Researcher: The target is a STAS domain-containing protein from Streptomyces: MESPKVTVRSDADGVYVVSCAGEFDQDTIGELGTICARLDSGAKLLVLDVKNVAFADSSFLNTLIRLRNTRPLVLEGPLPDQLSRLLTLTGALGLFEMRDDDAQAS

The starting binder is a nanobody, numbered sequentially along its chain: QVQLVEYGGGSVQAGGYLRLSCVASGSIFSNNVRGWYRQAPGKERELVASILNNGATLYADSVKGRFTISRDNAKNTVYLQMNSLKPEDTAVYYCAALEFTPRDKDYWGQGTQVTVSS

Predicted structure:
Amino acid sequence: MESPKVTVRSDADGVYVVSCAGEFDQDTIGELGTICARLDSGAKLLVLDVKNVAFADSSFLNTLIRLRNTRPLVLEGPLPDQLSRLLTLTGALGLFEMRDDDAQAS
Amino acid sequence: QVQLVEYGGGSVQAGGYLRLSCVASGSIFSNNVRGWYRQAPGKERELVASILNNGATLYADSVKGRFTISRDNAKNTVYLQMNSLKPEDTAVYYCAALEFTPRDKDYWGQGTQVTVSS
Repeated sequence: MESPKVTVRSDADGVYVVSCAGEFDQDTIGELGTICARLDSGAKLLVLDVKNVAFADSSFLNTLIRLRNTRPLVLEGPLPDQLSRLLTLTGALGLFEMRDDDAQAS
Repeated sequence: QVQLVEYGGGSVQAGGYLRLSCVASGSIFSNNVRGWYRQAPGKERELVASILNNGATLYADSVKGRFTISRDNAKNTVYLQMNSLKPEDTAVYYCAALEFTPRDKDYWGQGTQVTVSS
């Protein structure tokens, strides 16, 4: 039901945070790919904030793997349950460096 | 009503090989993920290998370079080639078909025993 939303902010020199919200599948994943491609040579680190992803399928995972293979990438959680299930059951969870739960703030 | 049946389990000496197959009957969504999982006595079930609908494969670190997952969509079958088997690979092996749709259905086989003796 929820339309996907992808927003970008610059955090520090060369660090970009891309926030993903909503439902991501074959029909809706294109915007994420496009936005990430536009951050190309200037980015030292891409942080993909996935805490508000409501639904993700294998096409979302394929995009994450491609991004991870082509540039420094960190996922920012906590992982939503459905996405956590996708990553765990496919064996992809260990591929990604996670940045989540800021322990110094809690 | 989807049924998954595993074939190819058995006993083999360390260093040997086995090939498992998982035949699905019934209707599975074309965008499913297929995988092999294993559970040894007293341990939690763990992923062995998965194959995504676009053909990409993922492996547990403990089996990389030794095991290969593949699929034949015409036969609705997924395979696990297991080479250089070790006693640590001894477990019940389960195949699964995971539908990432709003319903998020999981289909599992009944399991097949693999025993690797030293």

How does it sit?

Modeller: Its CDR2 lies against the target's helices: Leu52 meets target Ser58 and Leu61, Leu58 meets Thr90 and Ala92, and Asn53 and Asn54 hydrogen-bond to target Ser58 and Asn62. Binder Tyr37 and Ser50 bond to the backbone of Leu89 and Thr90. In CDR3, Phe100 rests against target Asp57 and Leu86, while Asp104 and Asp106 pair with Arg85. All structures and outcomes here are computed, not measured.

Researcher: Would the binder replacements p.Leu52Gly + p.Leu58Phe + p.Asp104Leu disrupt binding?

Modeller: Yes, predicted binding is severely disrupted, with no reliable pose. Glycine removes the side chain that met target Leu61, phenylalanine adds bulk near Thr90, and leucine cannot pair with Arg85. Any could contribute.

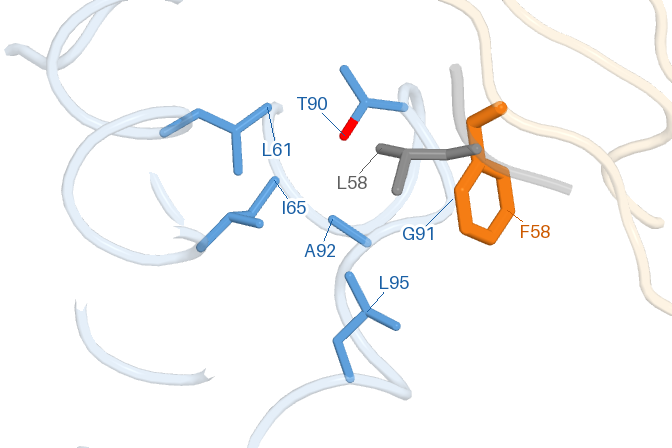
Binder p.Leu58Phe near target Thr90 and Ala92, with the old side chain gray, the new orange and target residues blue. These views use one predicted model apiece and draw its polar contacts as dashes; the text counts only contacts that most of the models share.

Researcher: Judge p.Leu52Gly + p.Leu58Phe + p.Lys105Arg: does binding drop?

Modeller: Yes, predicted binding drops steeply, again without a dependable pose. Asp104 is retained and binder Lys105 had no steady contact, so suspicion falls on the shared CDR2 replacements.

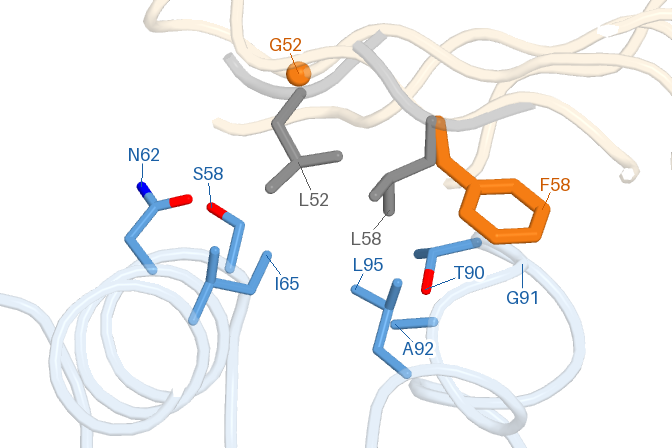
Binder p.Leu52Gly + p.Leu58Phe laid onto the earlier pose, near target Ser58, Thr90 and Ala92.

Researcher: What does p.Leu52Ile + p.Leu58Asp + p.Phe100Thr + p.Pro102Leu do to the complex?

Modeller: It weakens it greatly in the prediction, leaving the placement uncertain. Aspartate brings charge where leucine met target Ala92, and threonine removes the ring beside Leu86, but the effects are inseparable.

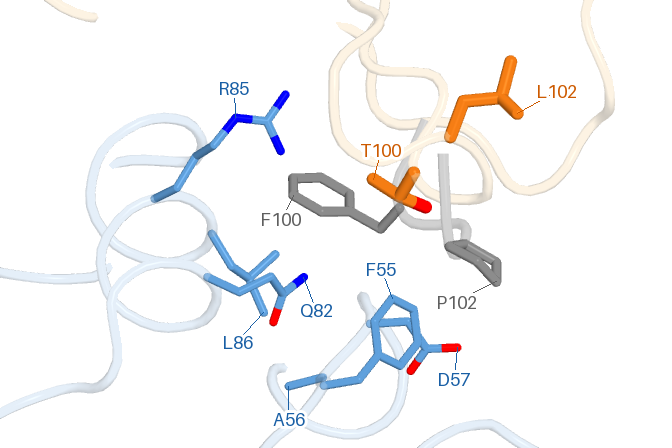
Binder p.Phe100Thr + p.Pro102Leu laid onto the earlier pose, near target Phe55, Asp57 and Leu86.

Researcher: Is binding lower or higher after p.Thr101Ser + p.Pro102Lys?

Modeller: Neither; it is predicted to be essentially the same. Both original residues only grazed target Phe55. Lys102 gains a salt bridge to Glu23, but binder Asp104 loses its own to Arg85, perhaps an even trade. The starting design stays the running best.

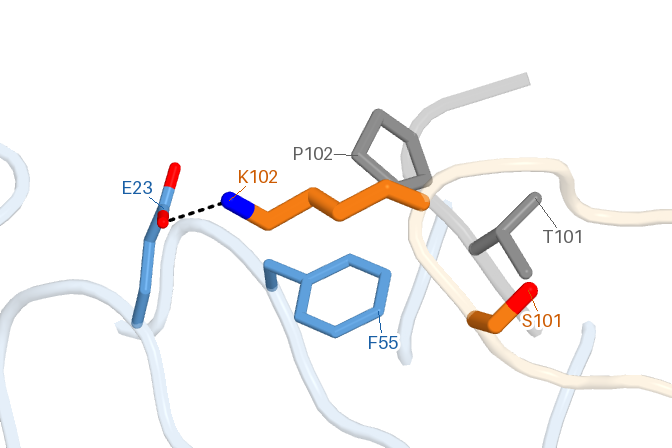
Binder p.Thr101Ser + p.Pro102Lys near target Glu23 and Phe55.

Researcher: Does p.Leu52Phe + p.Leu58Ile + p.Thr101Ser + p.Pro102Lys bind more tightly than the running best?

Modeller: Yes, it is predicted to, and becomes the running best. The pose shifts: Phe52 spans target Leu61, Ile65, Thr90 and Ala92, Ile58 reaches Gly91 and Leu95, and Lys102 pairs with Glu23. The CDR3 replacements were neutral alone, so the CDR2 pair probably matters, perhaps by covering this nonpolar patch better.

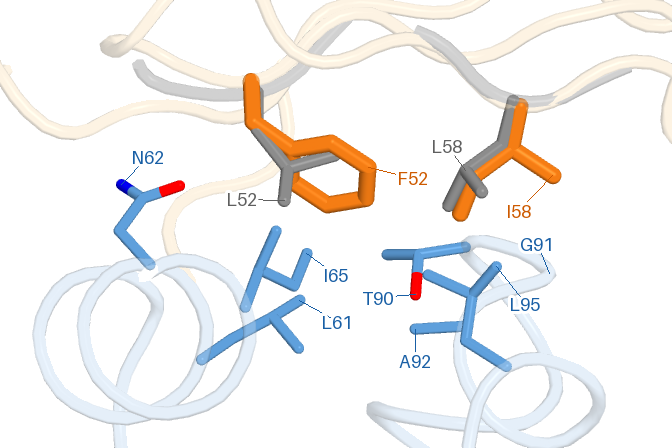
Binder p.Leu52Phe + p.Leu58Ile near target Leu61, Ile65 and Leu95, with the old binder laid onto the new pose.

Researcher: Does p.Asn32His + p.Leu98His + p.Phe100Leu + p.Lys102Gly reduce binding?

Modeller: Yes, sharply by the prediction, and no trustworthy pose emerges. The variant shrinks the side chain against target Leu86, puts a polar one beside Leu89 and removes the charge that paired with Glu23.

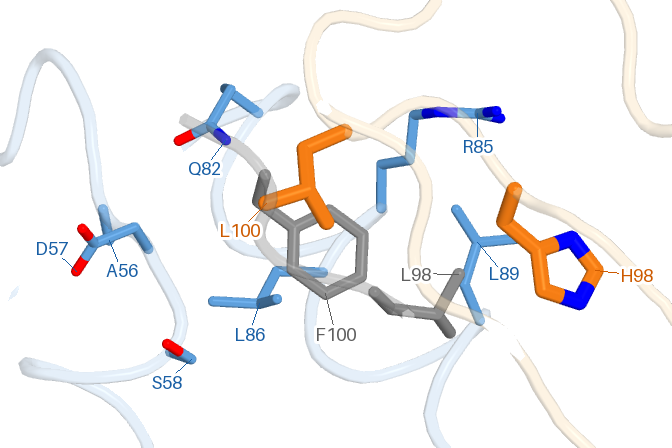
Binder p.Leu98His + p.Phe100Leu near target Leu86 and Leu89.

Researcher: Would p.Phe29Asn + p.Asn32Ile disrupt binding?

Modeller: No, it enhances predicted binding, and both are carried forward. These CDR1 positions only brush target Gln26 and Ser58, before and after. Binder Asn31 now leans against target Ser58, but the contacts hardly explain the gain.

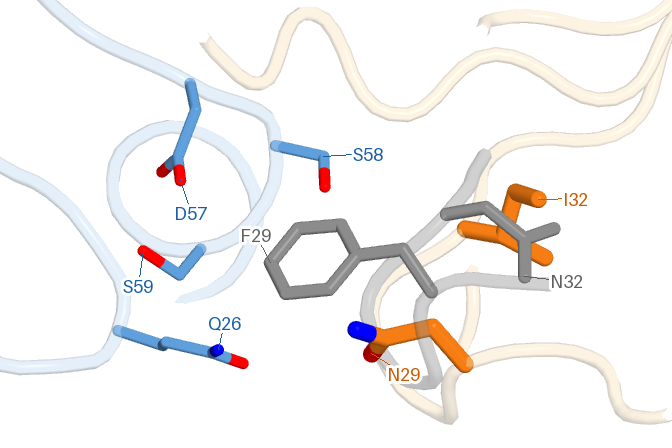
Binder p.Phe29Asn + p.Asn32Ile near target Gln26 and Ser58.

Researcher: Judge p.Ile32Asn + p.Asn53Ser + p.Ile58Ser: does binding drop?

Modeller: No, predicted binding climbs, making this the running best, with Asn32 restored. Ser53 hydrogen-bonds to target Asn62, which asparagine merely touched. Binder Ser58 gives up Leu95 but bonds to the Gly91 backbone, and Asn29 now bonds to Gln26. Small polar side chains seem to suit these edges.

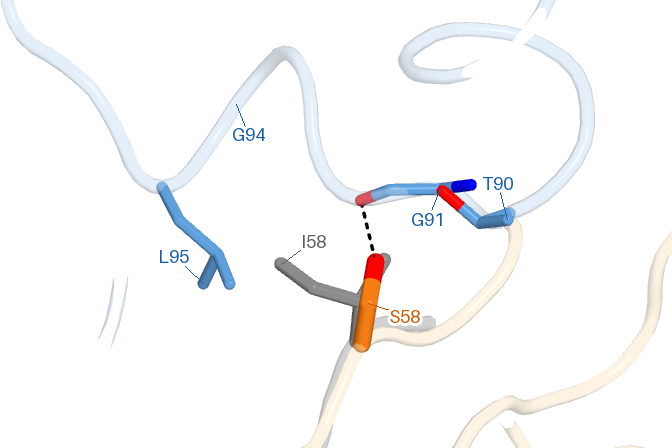
Binder p.Ile58Ser near target Gly91 and Leu95.

Researcher: What does p.Ala56Gly + p.Leu98Trp do to the complex?

Modeller: It weakens the modelled complex greatly. Position 56 loses a light touch on target Ile65, while Trp98 gains contact with Leu89. That does not explain such a fall, though glycine might loosen CDR2 or tryptophan crowd CDR3.

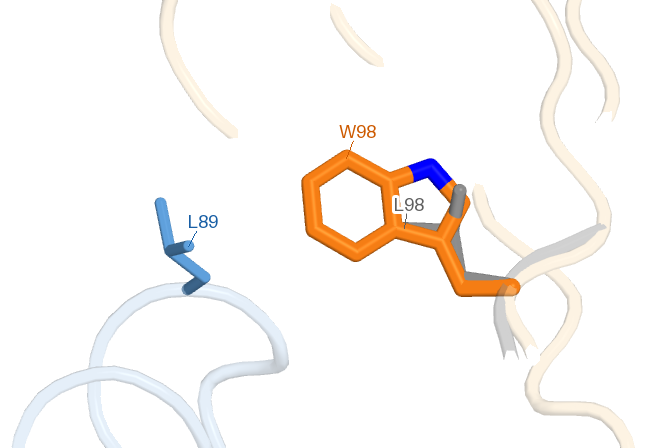
Binder p.Leu98Trp beside target Leu89.

Researcher: Is binding lower or higher after p.Ser50Gly + p.Ser53Thr?

Modeller: Lower, in the prediction. Gly50 has no hydroxyl for the target's Thr90 backbone, and Thr53 touches Asn62 without bonding to it. Binder Ser58 switches its bond from Gly91 to Thr90, apparently without making up the loss.

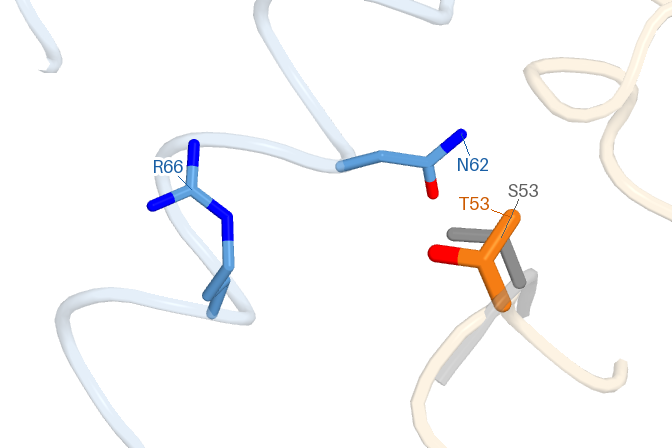
Binder p.Ser53Thr near target Asn62 and Arg66.

Researcher: Does p.Phe52Tyr + p.Glu99Ser bind more tightly than the running best?

Modeller: Yes, predicted binding is tighter, and both are kept. Tyr52 still covers target Leu61, Ile65, Ala92 and Leu95, and adds hydrogen bonds to the backbone of Thr90, Gly91 and Ala92. Ser99 keeps the backbone bonds to target Ser58 while removing a negative charge near Asp57. Either could account for the gain.

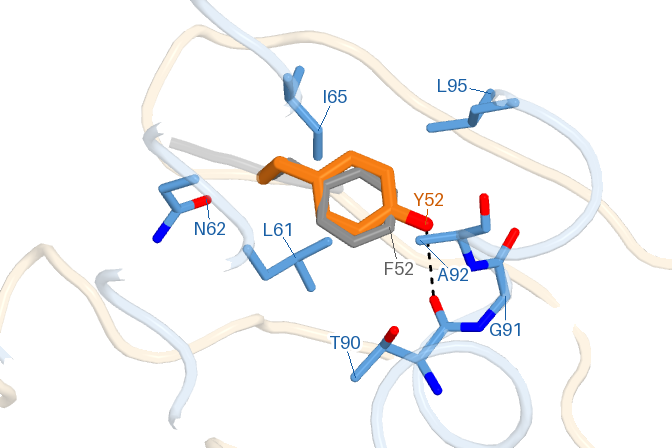
Binder p.Phe52Tyr among target Leu61, Ile65, Thr90, Gly91 and Ala92.

Researcher: Does p.Tyr52Met + p.Ser58Tyr + p.Ser99Lys reduce binding?

Modeller: Yes, the predicted reduction is large. Met52 keeps much of the nonpolar contact but loses the hydrogen bonds, and Tyr58 touches target Gly91 without bonding. Lys99 bonds to Gln26, but binder Asn29 no longer does.

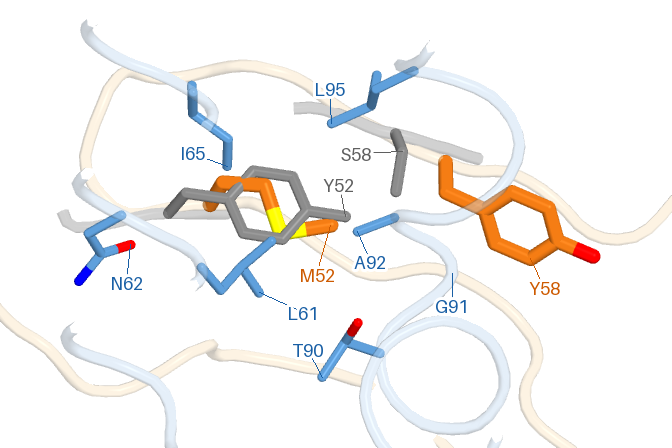
Binder p.Tyr52Met + p.Ser58Tyr near target Ile65, Gly91 and Leu95.

Researcher: Would p.Tyr52Ile + p.Asn54Phe disrupt binding?

Modeller: Yes, heavily, in the model. Ile52 reaches only target Leu61 and Ile65, losing the backbone bonds. Phe54 settles against Asn62, Ile65 and Arg66, and CDR1 contacts rearrange, but this added surface seems no substitute for the tyrosine.

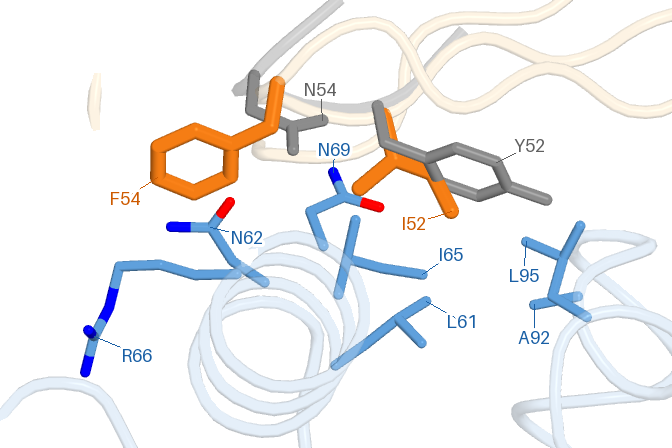
Binder p.Tyr52Ile + p.Asn54Phe near target Leu61, Ile65 and Arg66.

Researcher: Judge p.Asn29Pro + p.Tyr52Leu + p.Ser99Tyr + p.Phe100Glu: does binding drop?

Modeller: Yes, predicted binding plunges and the pose is unresolved. The side chains bonding to target Gln26 and the Thr90 to Ala92 backbone are gone, and glutamate puts charge where a ring met Leu86 and Leu89.

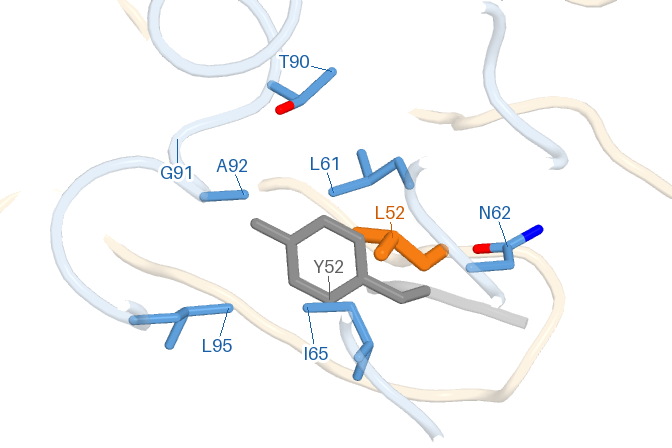
Binder p.Tyr52Leu near target Leu61, Ile65 and Ala92.

Researcher: What does p.Ser58Ala + p.Phe100Thr + p.Ser101Tyr do to the complex?

Modeller: It is predicted to weaken it greatly. Phe100 lay across target Arg85, Leu86, Leu89 and Thr90, whereas threonine reaches only Leu86. Ala58 cannot bond to Gly91 as serine did, and Tyr101 only skims the surface. Both losses plausibly contribute.

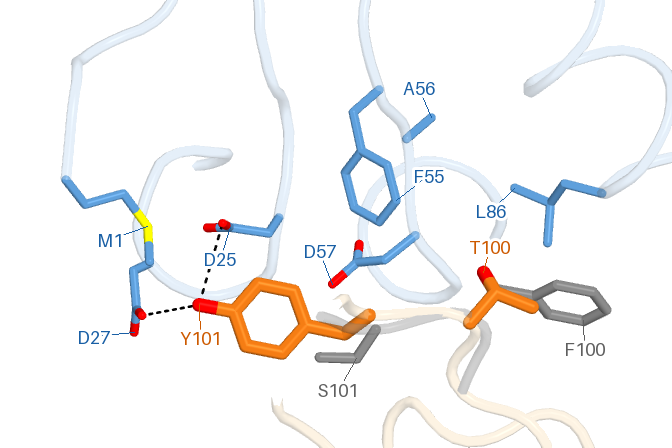
Binder p.Phe100Thr + p.Ser101Tyr near target Phe55, Asp57 and Leu86.

Researcher: Is binding lower or higher after p.Val33Leu + p.Ser101Lys?

Modeller: Far lower in the prediction, with no credible pose. Val33 sat against target Thr90, where leucine may be too long. Ser101 only brushed Phe55 and Asp57, though lysine's part remains unknown.

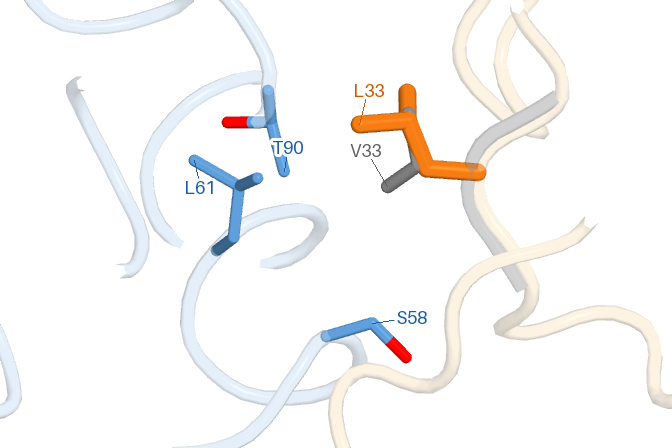
Binder p.Val33Leu laid onto the earlier pose, near target Leu61 and Thr90.

Researcher: Does p.Val33Asn + p.Tyr52Pro bind more tightly than the running best?

Modeller: No; predicted binding is much weaker. Asn33 still meets target Thr90, but Pro52 retains only Ile65 and may distort CDR2. Binder Asn31 and Asn54 gain bonds to Asn62, which apparently cannot compensate.

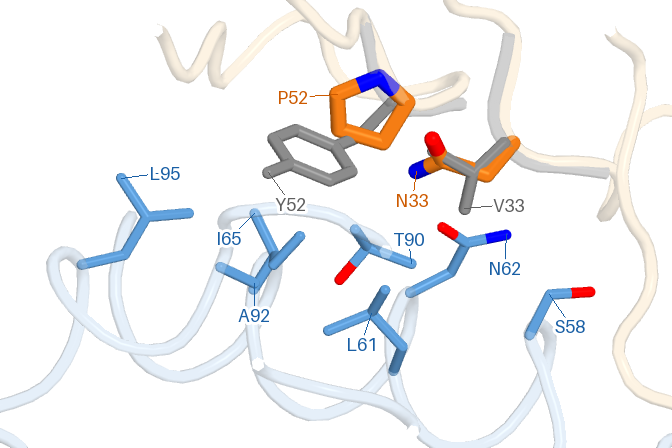
Binder p.Val33Asn + p.Tyr52Pro near target Ile65 and Thr90.

Researcher: Does p.Ser50Leu + p.Ser99Asp reduce binding?

Modeller: Yes, predicted binding falls steeply and no pose is convincing. Leucine adds bulk where a hydroxyl bonded to the target's Thr90 backbone, and aspartate probably returns negative charge near Asp57. Glutamate was tolerated there earlier, so charge alone seems insufficient.

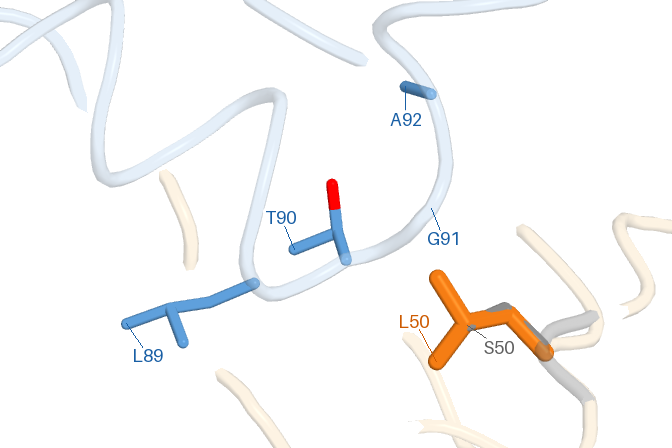
Binder p.Ser50Leu laid onto the earlier pose, near target Thr90 and Gly91.

Researcher: Would p.Tyr52Leu + p.Lys102Pro disrupt binding?

Modeller: Yes, severely in the prediction, without a reliable pose. Both restore starting residues, removing the tyrosine's bonds to the target backbone and the charge facing Glu23. The other accumulated replacements may depend on them.

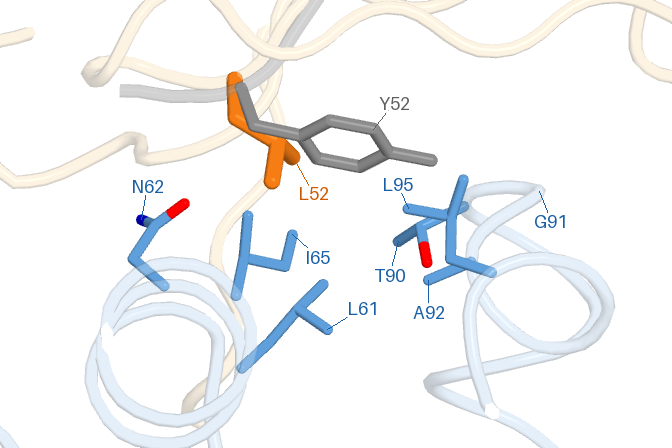
Binder p.Tyr52Leu laid onto the earlier pose, near target Leu61, Thr90 and Ala92.

Researcher: Which design is best overall?

Modeller: The one carrying p.Phe29Asn + p.Leu52Tyr + p.Asn53Ser + p.Leu58Ser + p.Glu99Ser + p.Thr101Ser + p.Pro102Lys. It has a confidently modelled interface and is predicted to bind far better than the start: QVQLVEYGGGSVQAGGYLRLSCVASGSINSNNVRGWYRQAPGKERELVASIYSNGATSYADSVKGRFTISRDNAKNTVYLQMNSLKPEDTAVYYCAALSFSKRDKDYWGQGTQVTVSS

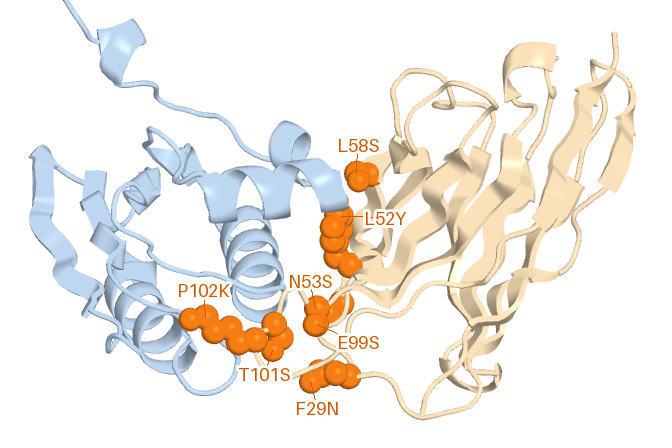
The final complex, target pale blue and binder pale orange, with side chains that differ from the start as orange spheres.

Researcher: What does this target want from a binder?

Modeller: The predictions favor two aromatic anchors. Binder Tyr52 covers the target's Leu61, Ile65, Ala92 and Leu95 while bonding to the nearby backbone, and Phe100 lies across Leu86 and Leu89. Around them they favor compact side chains: Val33 against Thr90, and serines at 50, 53 and 58 bonding to Thr90, Asn62 and Gly91. At the rim, binder Asn29 meets Gln26, position 99 is uncharged near Asp57, and Lys102 and Arg103 pair with Glu23 and Asp27.

They disfavor replacing either anchor with a nonaromatic residue, adding bulk at binder positions 33, 50 or 98, and losing the CDR2 hydroxyls. Since replacements always came in groups, each individual preference remains an inference.